Mutational Analysis of a Minibinder Against a Putative Pre-16S rRNA Nuclease

The target was a putative pre-16S rRNA nuclease from unclassified Spirochaetota.

Target sequence: MKRIMAIDYGDARIGIALTDPLQIISSGFKTIPNNKESYDTIYNICIEKDVESIVVGIPFDQNSKIGDAAKKVLSFVKNLQNYFKQKQFELPFYEEDERYSTRDALEAMREMKVKNNKKKELVDTIAAANILSSFMRNRQKIKLELDKYK

Starting minibinder sequence: QNFRDGRPRYLTAIGDNGRLPILVEGGKFEVLASKTPESIEVAKEFAELLRKAAKVEDLDDADRELYRLIAKALEEYLAQ

The two are predicted to dock like this:
Amino acid sequence: MKRIMAIDYGDARIGIALTDPLQIISSGFKTIPNNKESYDTIYNICIEKDVESIVVGIPFDQNSKIGDAAKKVLSFVKNLQNYFKQKQFELPFYEEDERYSTRDALEAMREMKVKNNKKKELVDTIAAANILSSFMRNRQKIKLELDKYK
Amino acid sequence: QNFRDGRPRYLTAIGDNGRLPILVEGGKFEVLASKTPESIEVAKEFAELLRKAAKVEDLDDADRELYRLIAKALEEYLAQ
Repeated sequence: MKRIMAIDYGDARIGIALTDPLQIISSGFKTIPNNKESYDTIYNICIEKDVESIVVGIPFDQNSKIGDAAKKVLSFVKNLQNYFKQKQFELPFYEEDERYSTRDALEAMREMKVKNNKKKELVDTIAAANILSSFMRNRQKIKLELDKYK
Repeated sequence: QNFRDGRPRYLTAIGDNGRLPILVEGGKFEVLASKTPESIEVAKEFAELLRKAAKVEDLDDADRELYRLIAKALEEYLAQ
């Protein structure tokens, strides 16, 4: 039994969601700082939670093209995959369209009765959980292949 | 993970007919959806699935407890 991880990459923070072992629940897991230690943190989660694949949200621009935000995400994926390779670790990466993940997260927050000081922590993981749930419902999974983006 | 530490957690139950958001705070599970025919159908499907999932061999106790707690929350949601 193995989990799927979703990553919501941001300039300051990285949101992480995980499935359960039967892949029927998407759960916000944690937010980590976006720094050089993030690669090892993600790697250790993958080992500890027995992760089989990673879904990465790609913030395409309004024309469904790779803009500046998406380029940062793809660069992060390249560095993460290189770090995994250094650890002699490999798993498949998938992509999910993230253009509306923040709006969906804010909409979910409006339905919640959570106090404002706890909402910051929750918002980052909601976006990751929504990326993951959308991926799990897709009939066709889209592999993330860095060579197709130039 | 540790769903009893008081931090809010956001979950989504995922079925063929849709998804239901669930807030977990202080060990309490709450379905975040107004009742519609669609949400009722998803909640019934998923509560049954989770009750079956809790009986699967070779699961950690924490995963079984999670399935049972969510199923209970969905059943309470249906009973309202």

All structures were computed rather than measured, and every effect on binding is a prediction drawn from them.

1. The first mutant changed binder proline 8 to valine and isoleucine 14 to valine, and it ranked better than the starting design. Val8 lay against target Lys118 and Leu122, as the loop proline had. In the first strand, Val14 kept the backbone hydrogen bond to target Ile24 and the packing against Ser133, Met136 and Arg137, but gave up contact with Ser26. No new contact explained the gain. Both mutations were carried forward, and this mutant became the reference for comparison.

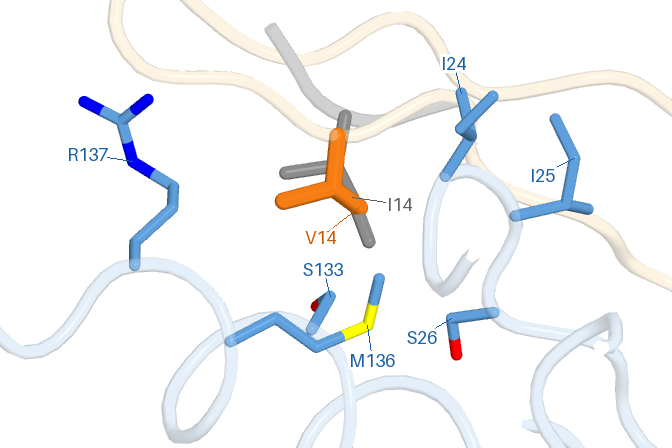
Binder isoleucine 14 (old side chain, gray) to valine (new, orange), with target residues including Ile24, Ser133, Met136 and Arg137 in blue. These views use one predicted model apiece and draw its polar contacts as dashes; only those that persist from model to model count as bonds in the text.

2. Changing arginine 7 to lysine, arginine 9 to tyrosine, leucine 11 to isoleucine and arginine 19 to alanine gave a mutant that ranked lower than the reference. In the binder's second strand, Ala19 removed a positive charge near target Arg137 but also a hydrogen bond to Ser133. Binder Ile11 only grazed target Ser27, where leucine had packed. Either loss may have contributed, although neither was tested alone.

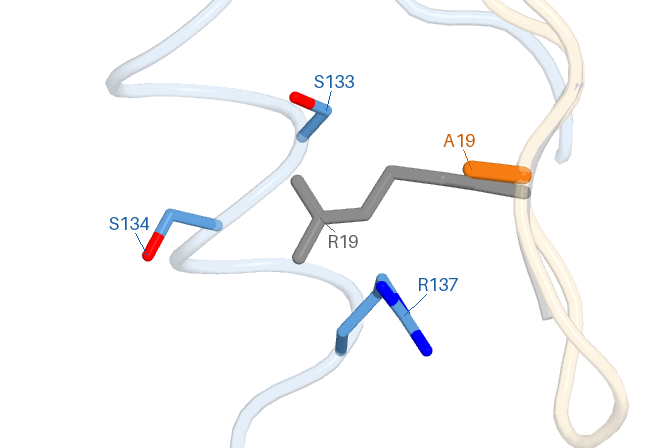
Binder arginine 19 to alanine, near target Ser133, Ser134 and Arg137.

3. A mutant combining glutamine 1 to leucine, aspartate 16 to asparagine, leucine 49 to alanine and alanine 53 to tyrosine was disfavored by the calculation. In the binder's first helix, Ala49 no longer reached target Ile24. Tyr53 gained contact with target Leu22 and Ile24, but binder Leu50 and Val56 lost their packing on this hydrophobic patch, suggesting that the ring displaced its neighbors.

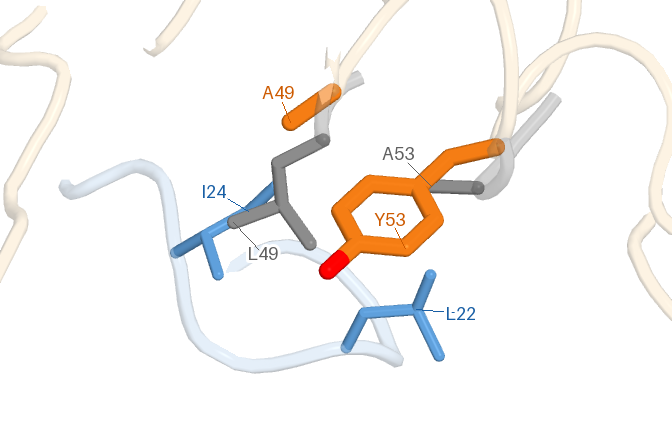
Binder alanine 53 to tyrosine and leucine 49 to alanine, beside target Leu22 and Ile24.

4. Valine 14 to alanine, leucine 32 to methionine, leucine 49 to valine and aspartate 63 to threonine together left the ranking about the same. Ala14 retained the backbone bond to target Ile24, while Met32 and Val49 preserved hydrophobic contacts with target Met112 and Ile24, respectively. Thr63 lost the salt bridge to target Arg3, which was either dispensable or offset by new contacts elsewhere. The reference was retained.

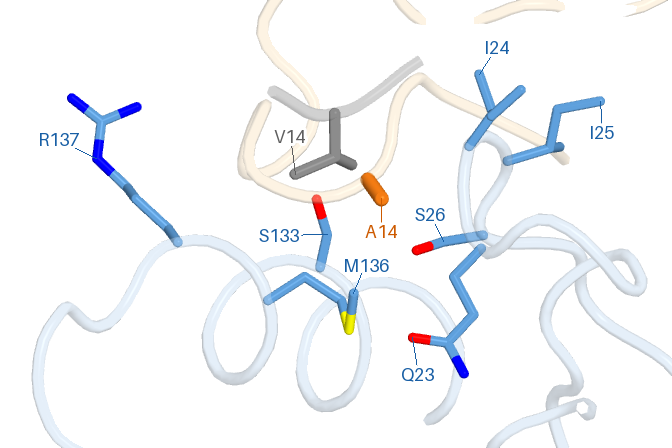
Binder valine 14 to alanine, among target Ile24, Ser133, Met136 and Arg137.

5. With threonine 12 to glutamate, leucine 20 to isoleucine, leucine 49 to isoleucine and leucine 50 to methionine, the mutant ranked higher. Glu12 kept the backbone pairing with target Ser26 and hydrogen-bonded to Ser133, against which threonine had only packed. Met50 still covered target Ile24 and Ile25, Ile49 eased away from Ile24, and Ile20 made no lasting target contact. Binder Leu59, Leu66 and Tyr67 gained packing on target Leu22, Ile25 and Ile24, respectively, so better seating on the hydrophobic patch may have helped. All four mutations entered the new reference.

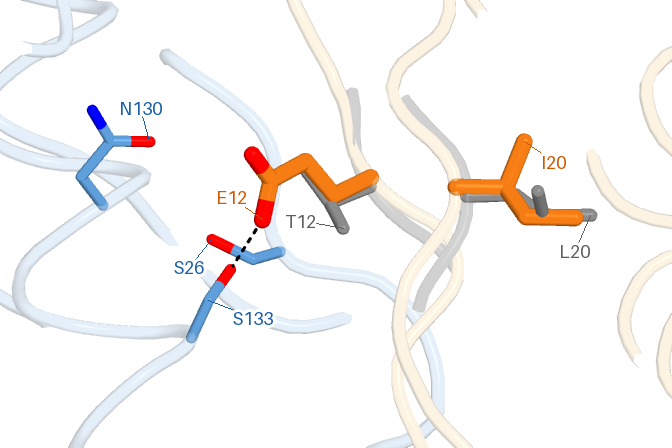
Binder threonine 12 to glutamate and leucine 20 to isoleucine, with target Ser26, Asn130 and Ser133.

6. The mutant carrying glutamine 1 to glutamate, tyrosine 10 to lysine, leucine 11 to glutamate and alanine 53 to valine ranked far worse than the new reference. The ring of binder Tyr10 had rested on the target's helical residues Ala108, Ile126 and Ala129, of which lysine retained only Ile126. Lys10 and Glu11 formed hydrogen bonds to target Asn130 and Ser27, respectively, but these probably could not repay the cost of placing charges against largely nonpolar surfaces.

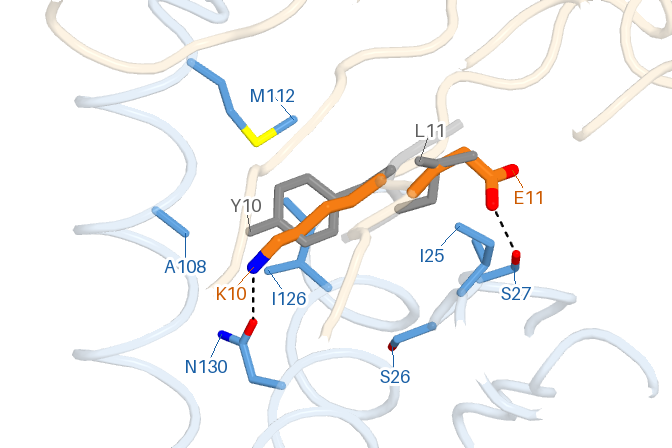
Binder tyrosine 10 to lysine and leucine 11 to glutamate, with target Ser27, Ala108, Ile126 and Asn130.

7. Mutating leucine 11 to methionine and glutamate 12 to asparagine made no appreciable difference to the ranking. Flexible, nonpolar Met11 reproduced leucine's packing on target Ile25 and Ser27. Asn12 kept the backbone pairing and traded the hydrogen bond to target Ser133 for bonds to Ser26 and Asn130, apparently an even exchange. Neither mutation was kept.

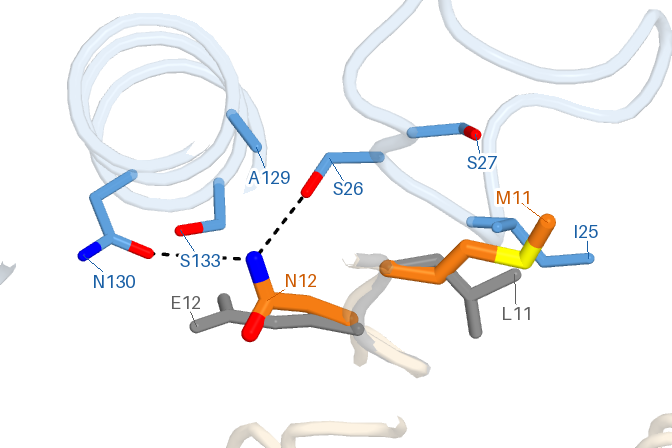
Binder glutamate 12 to asparagine and leucine 11 to methionine, near target Ile25, Ser26, Ser27, Asn130 and Ser133.

8. The combination of glutamine 1 to isoleucine, arginine 7 to tyrosine, aspartate 16 to serine and leucine 59 to aspartate was inferior by the score. All four lay in binder loops. Ile1 lost contact with target Phe29, and Ser16 lacked the backbone hydrogen bond to target Arg137. Asp59 withdrew from target Pro21 and Leu22, a plausible penalty for offering a carboxylate to a surface that leucine had covered.

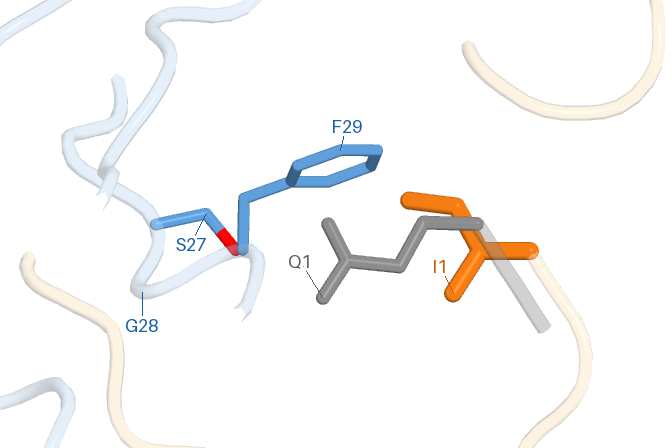
Binder glutamine 1 to isoleucine, with target Ser27, Gly28 and Phe29.

9. Glutamate 12 to aspartate, aspartate 16 to glutamate, leucine 32 to phenylalanine and isoleucine 70 to leucine yielded a mutant that ranked worse. Asp12 still bonded to target Ser26 and Ser133, and Phe32 and Leu70 still met target Met112 and Ile25, respectively. Only the backbone bond from binder position 16 to target Arg137 disappeared, so the contacts explained little of the decline.

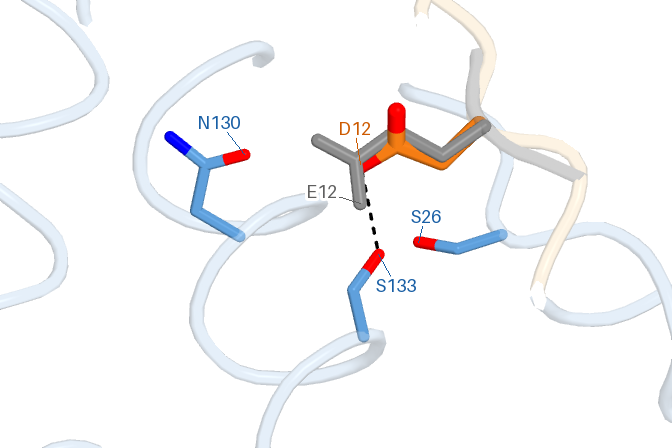
Binder glutamate 12 to aspartate, beside target Ser26, Asn130 and Ser133.

10. Pairing phenylalanine 3 to valine with glycine 18 to leucine was strongly disfavored by the calculation. Neither original residue had more than brushed the target, yet binder Gly15 lost its backbone bond to target Arg137, and binder Gln1 and Leu66 lost their packing. The effect was probably indirect: glycine permits backbone shapes that leucine resists, and the binder's second strand may have needed that freedom.

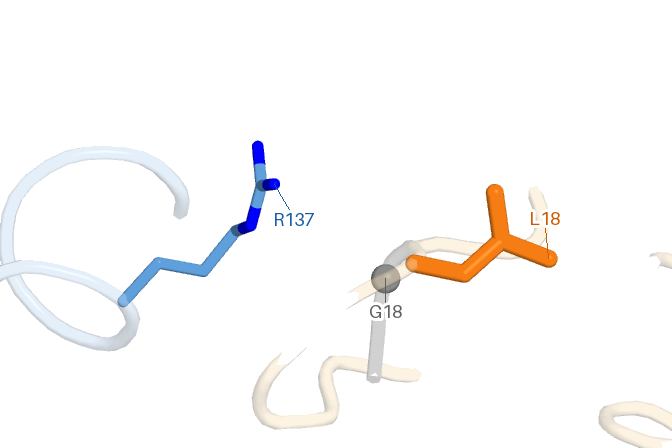
Binder glycine 18 to leucine, near target Arg137.

11. A mutant with arginine 7 to asparagine, leucine 11 to glutamine, alanine 53 to valine and leucine 66 to alanine ranked lower. Gln11 kept its packing and added a hydrogen bond to target Ser27, while Val53 reached target Leu22 and Ile24. However, Ala66 and Tyr67 in the binder's second helix lost target Ile25, and binder Leu59 left target Pro21 and Leu22. Reduced coverage of the patch likely outweighed the additions.

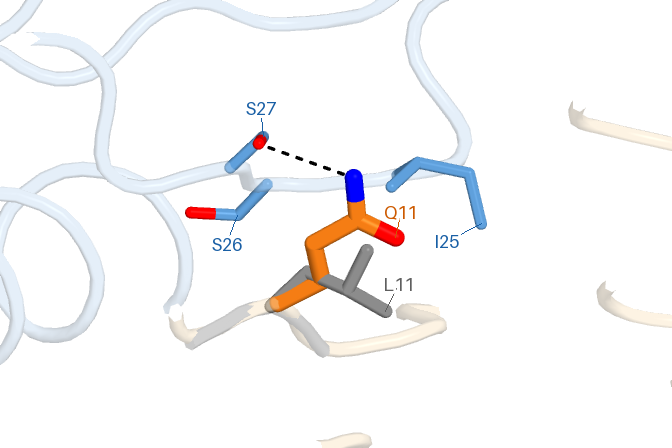
Binder leucine 11 to glutamine, alongside target Ile25, Ser26 and Ser27.

12. Arginine 19 to asparagine together with isoleucine 70 to arginine proved far inferior by the score. Binder position 19 touched the target only lightly before and after. Arg70 stayed against target Ile25, but its helix neighbors Leu66 and Tyr67 lost contact with that residue. A charge intruding on this nonpolar cluster was a likely cause, although the two mutations were not separated.

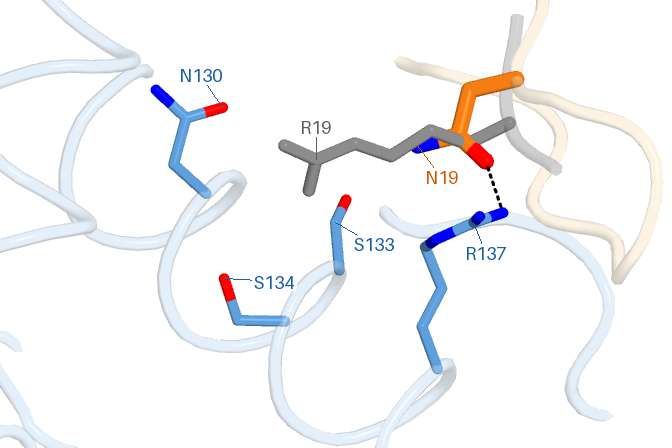
Binder arginine 19 to asparagine, with target Asn130, Ser133, Ser134 and Arg137.

13. The mutant bearing glutamate 12 to valine and leucine 23 to methionine ranked about level with the reference, which was retained. Met23 lay on target Met112, as leucine had. Val12 preserved the backbone bond to target Ser26 and packed against Ser133, which now hydrogen-bonded to binder Arg19. The glutamate side chain therefore appeared replaceable.

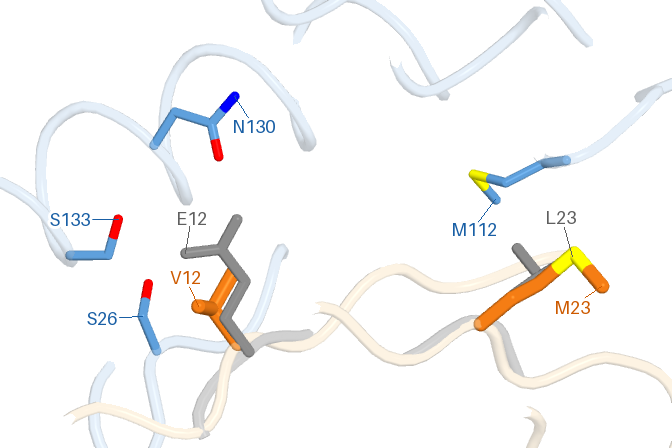
Binder glutamate 12 to valine and leucine 23 to methionine, with target Ser26, Met112 and Ser133.

14. Introducing arginine 7 to lysine, alanine 13 to leucine, glycine 15 to aspartate and aspartate 63 to alanine made the design rank worse. Leu13 gained contact with target Ile25, but binder Tyr67 left Ile24, and Ala63 could not form the salt bridge to target Arg3. Since mutant 4 had lost that bridge without a net penalty, crowding from the larger side chains at binder positions 13 and 15 was also plausible.

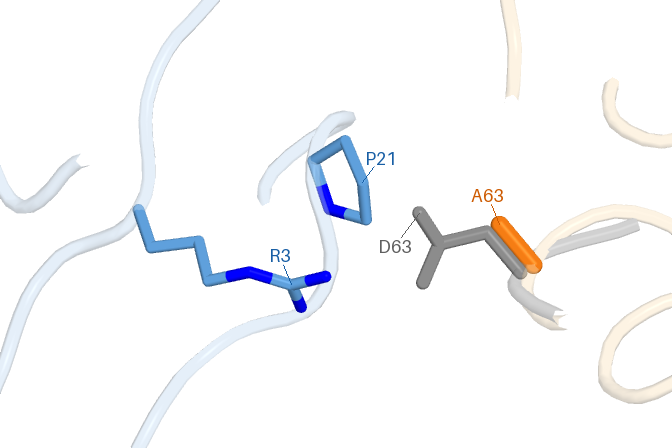
Binder aspartate 63 to alanine, near target Arg3 and Pro21.

15. Leucine 11 to phenylalanine, leucine 32 to glutamine, alanine 53 to leucine and leucine 66 to serine produced a mutant that ranked much lower. Phe11 and Gln32 kept their predecessors' partners, though Gln32 now set a polar amide against target Met112. Leu53 packed against target Leu22 and Ile24, while Ser66 lost target Ile25. As in mutant 11, added bulk at position 53 seemingly failed to make up for the missing leucine at 66.

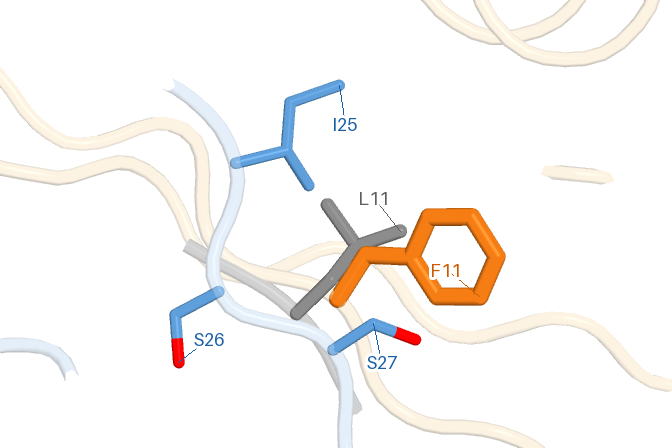
Binder leucine 11 to phenylalanine, alongside target Ile25, Ser26 and Ser27.

16. The double mutant of tyrosine 10 to tryptophan and isoleucine 70 to histidine was disfavored by the calculation. Trp10 kept the backbone bond to target Gly28, and its larger ring gained Met112 but lost Ala129. His70 remained on target Ile25, presenting a more polar surface. Either change could have been responsible, although every replacement of Ile70 had accompanied a decline.

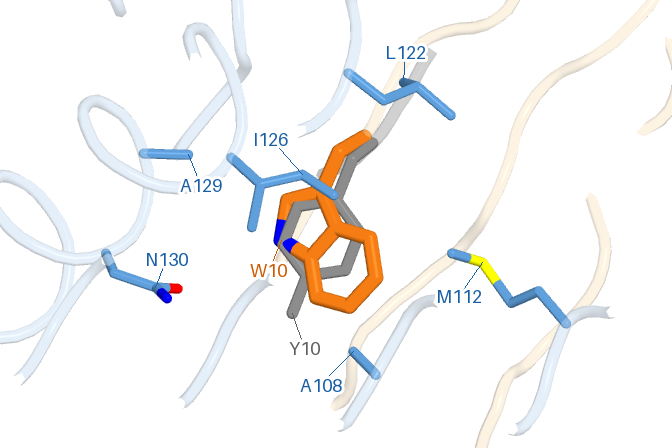
Binder tyrosine 10 to tryptophan, among target Ala108, Met112, Ile126 and Ala129.

17. Glycine 6 to asparagine and asparagine 17 to serine left the ranking essentially unchanged. Asn6 lost the backbone hydrogen bond to target Lys118, and Ser17, like the asparagine before it, only skimmed target Arg137. These binder loop positions seemed tolerant, but neither mutation was adopted.

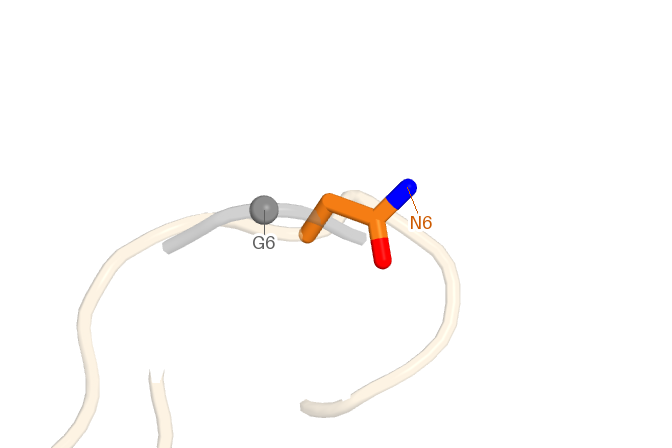
Binder glycine 6 to asparagine, with no target residue close enough to be drawn.

The best design overall was mutant 5, which carried Val8, Glu12, Val14, Ile20, Ile49 and Met50. It ranked far better than the starting design, and its interface was predicted with confidence.

Final sequence: QNFRDGRVRYLEAVGDNGRIPILVEGGKFEVLASKTPESIEVAKEFAEIMRKAAKVEDLDDADRELYRLIAKALEEYLAQ

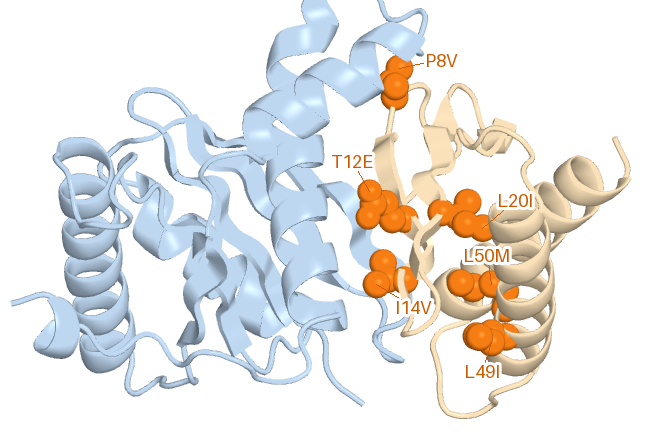
The final complex, with the target in pale blue, the binder in pale orange and side chains that differ from the start as orange spheres.

The predictions favored a binder whose first strand paired, through the backbone of positions 10, 12 and 14, with target Gly28, Ser26 and Ile24. Along that strand they preferred tyrosine at 10 against the target's helices, leucine or methionine at 11, and a compact nonpolar residue at 14, while position 12 accepted glutamate, asparagine or valine. They also favored hydrophobic coverage of target Pro21, Leu22, Ile24 and Ile25 by binder Met50, Leu59, Leu66, Tyr67 and Ile70, with leucine or methionine at binder positions 23 and 32 against target Met112. The salt bridge from binder Asp63 to target Arg3 appeared less important.

The calculation disfavored mutants with charges at binder positions 10, 11, 59 or 70, small residues at 66, larger residues at 53, or replacements of Gly18 or Arg19. Because mutations were always made in groups, these assignments remained inferences. Overall, predicted binding seemed to depend more on preserving nonpolar coverage around the paired strand than on adding side-chain hydrogen bonds.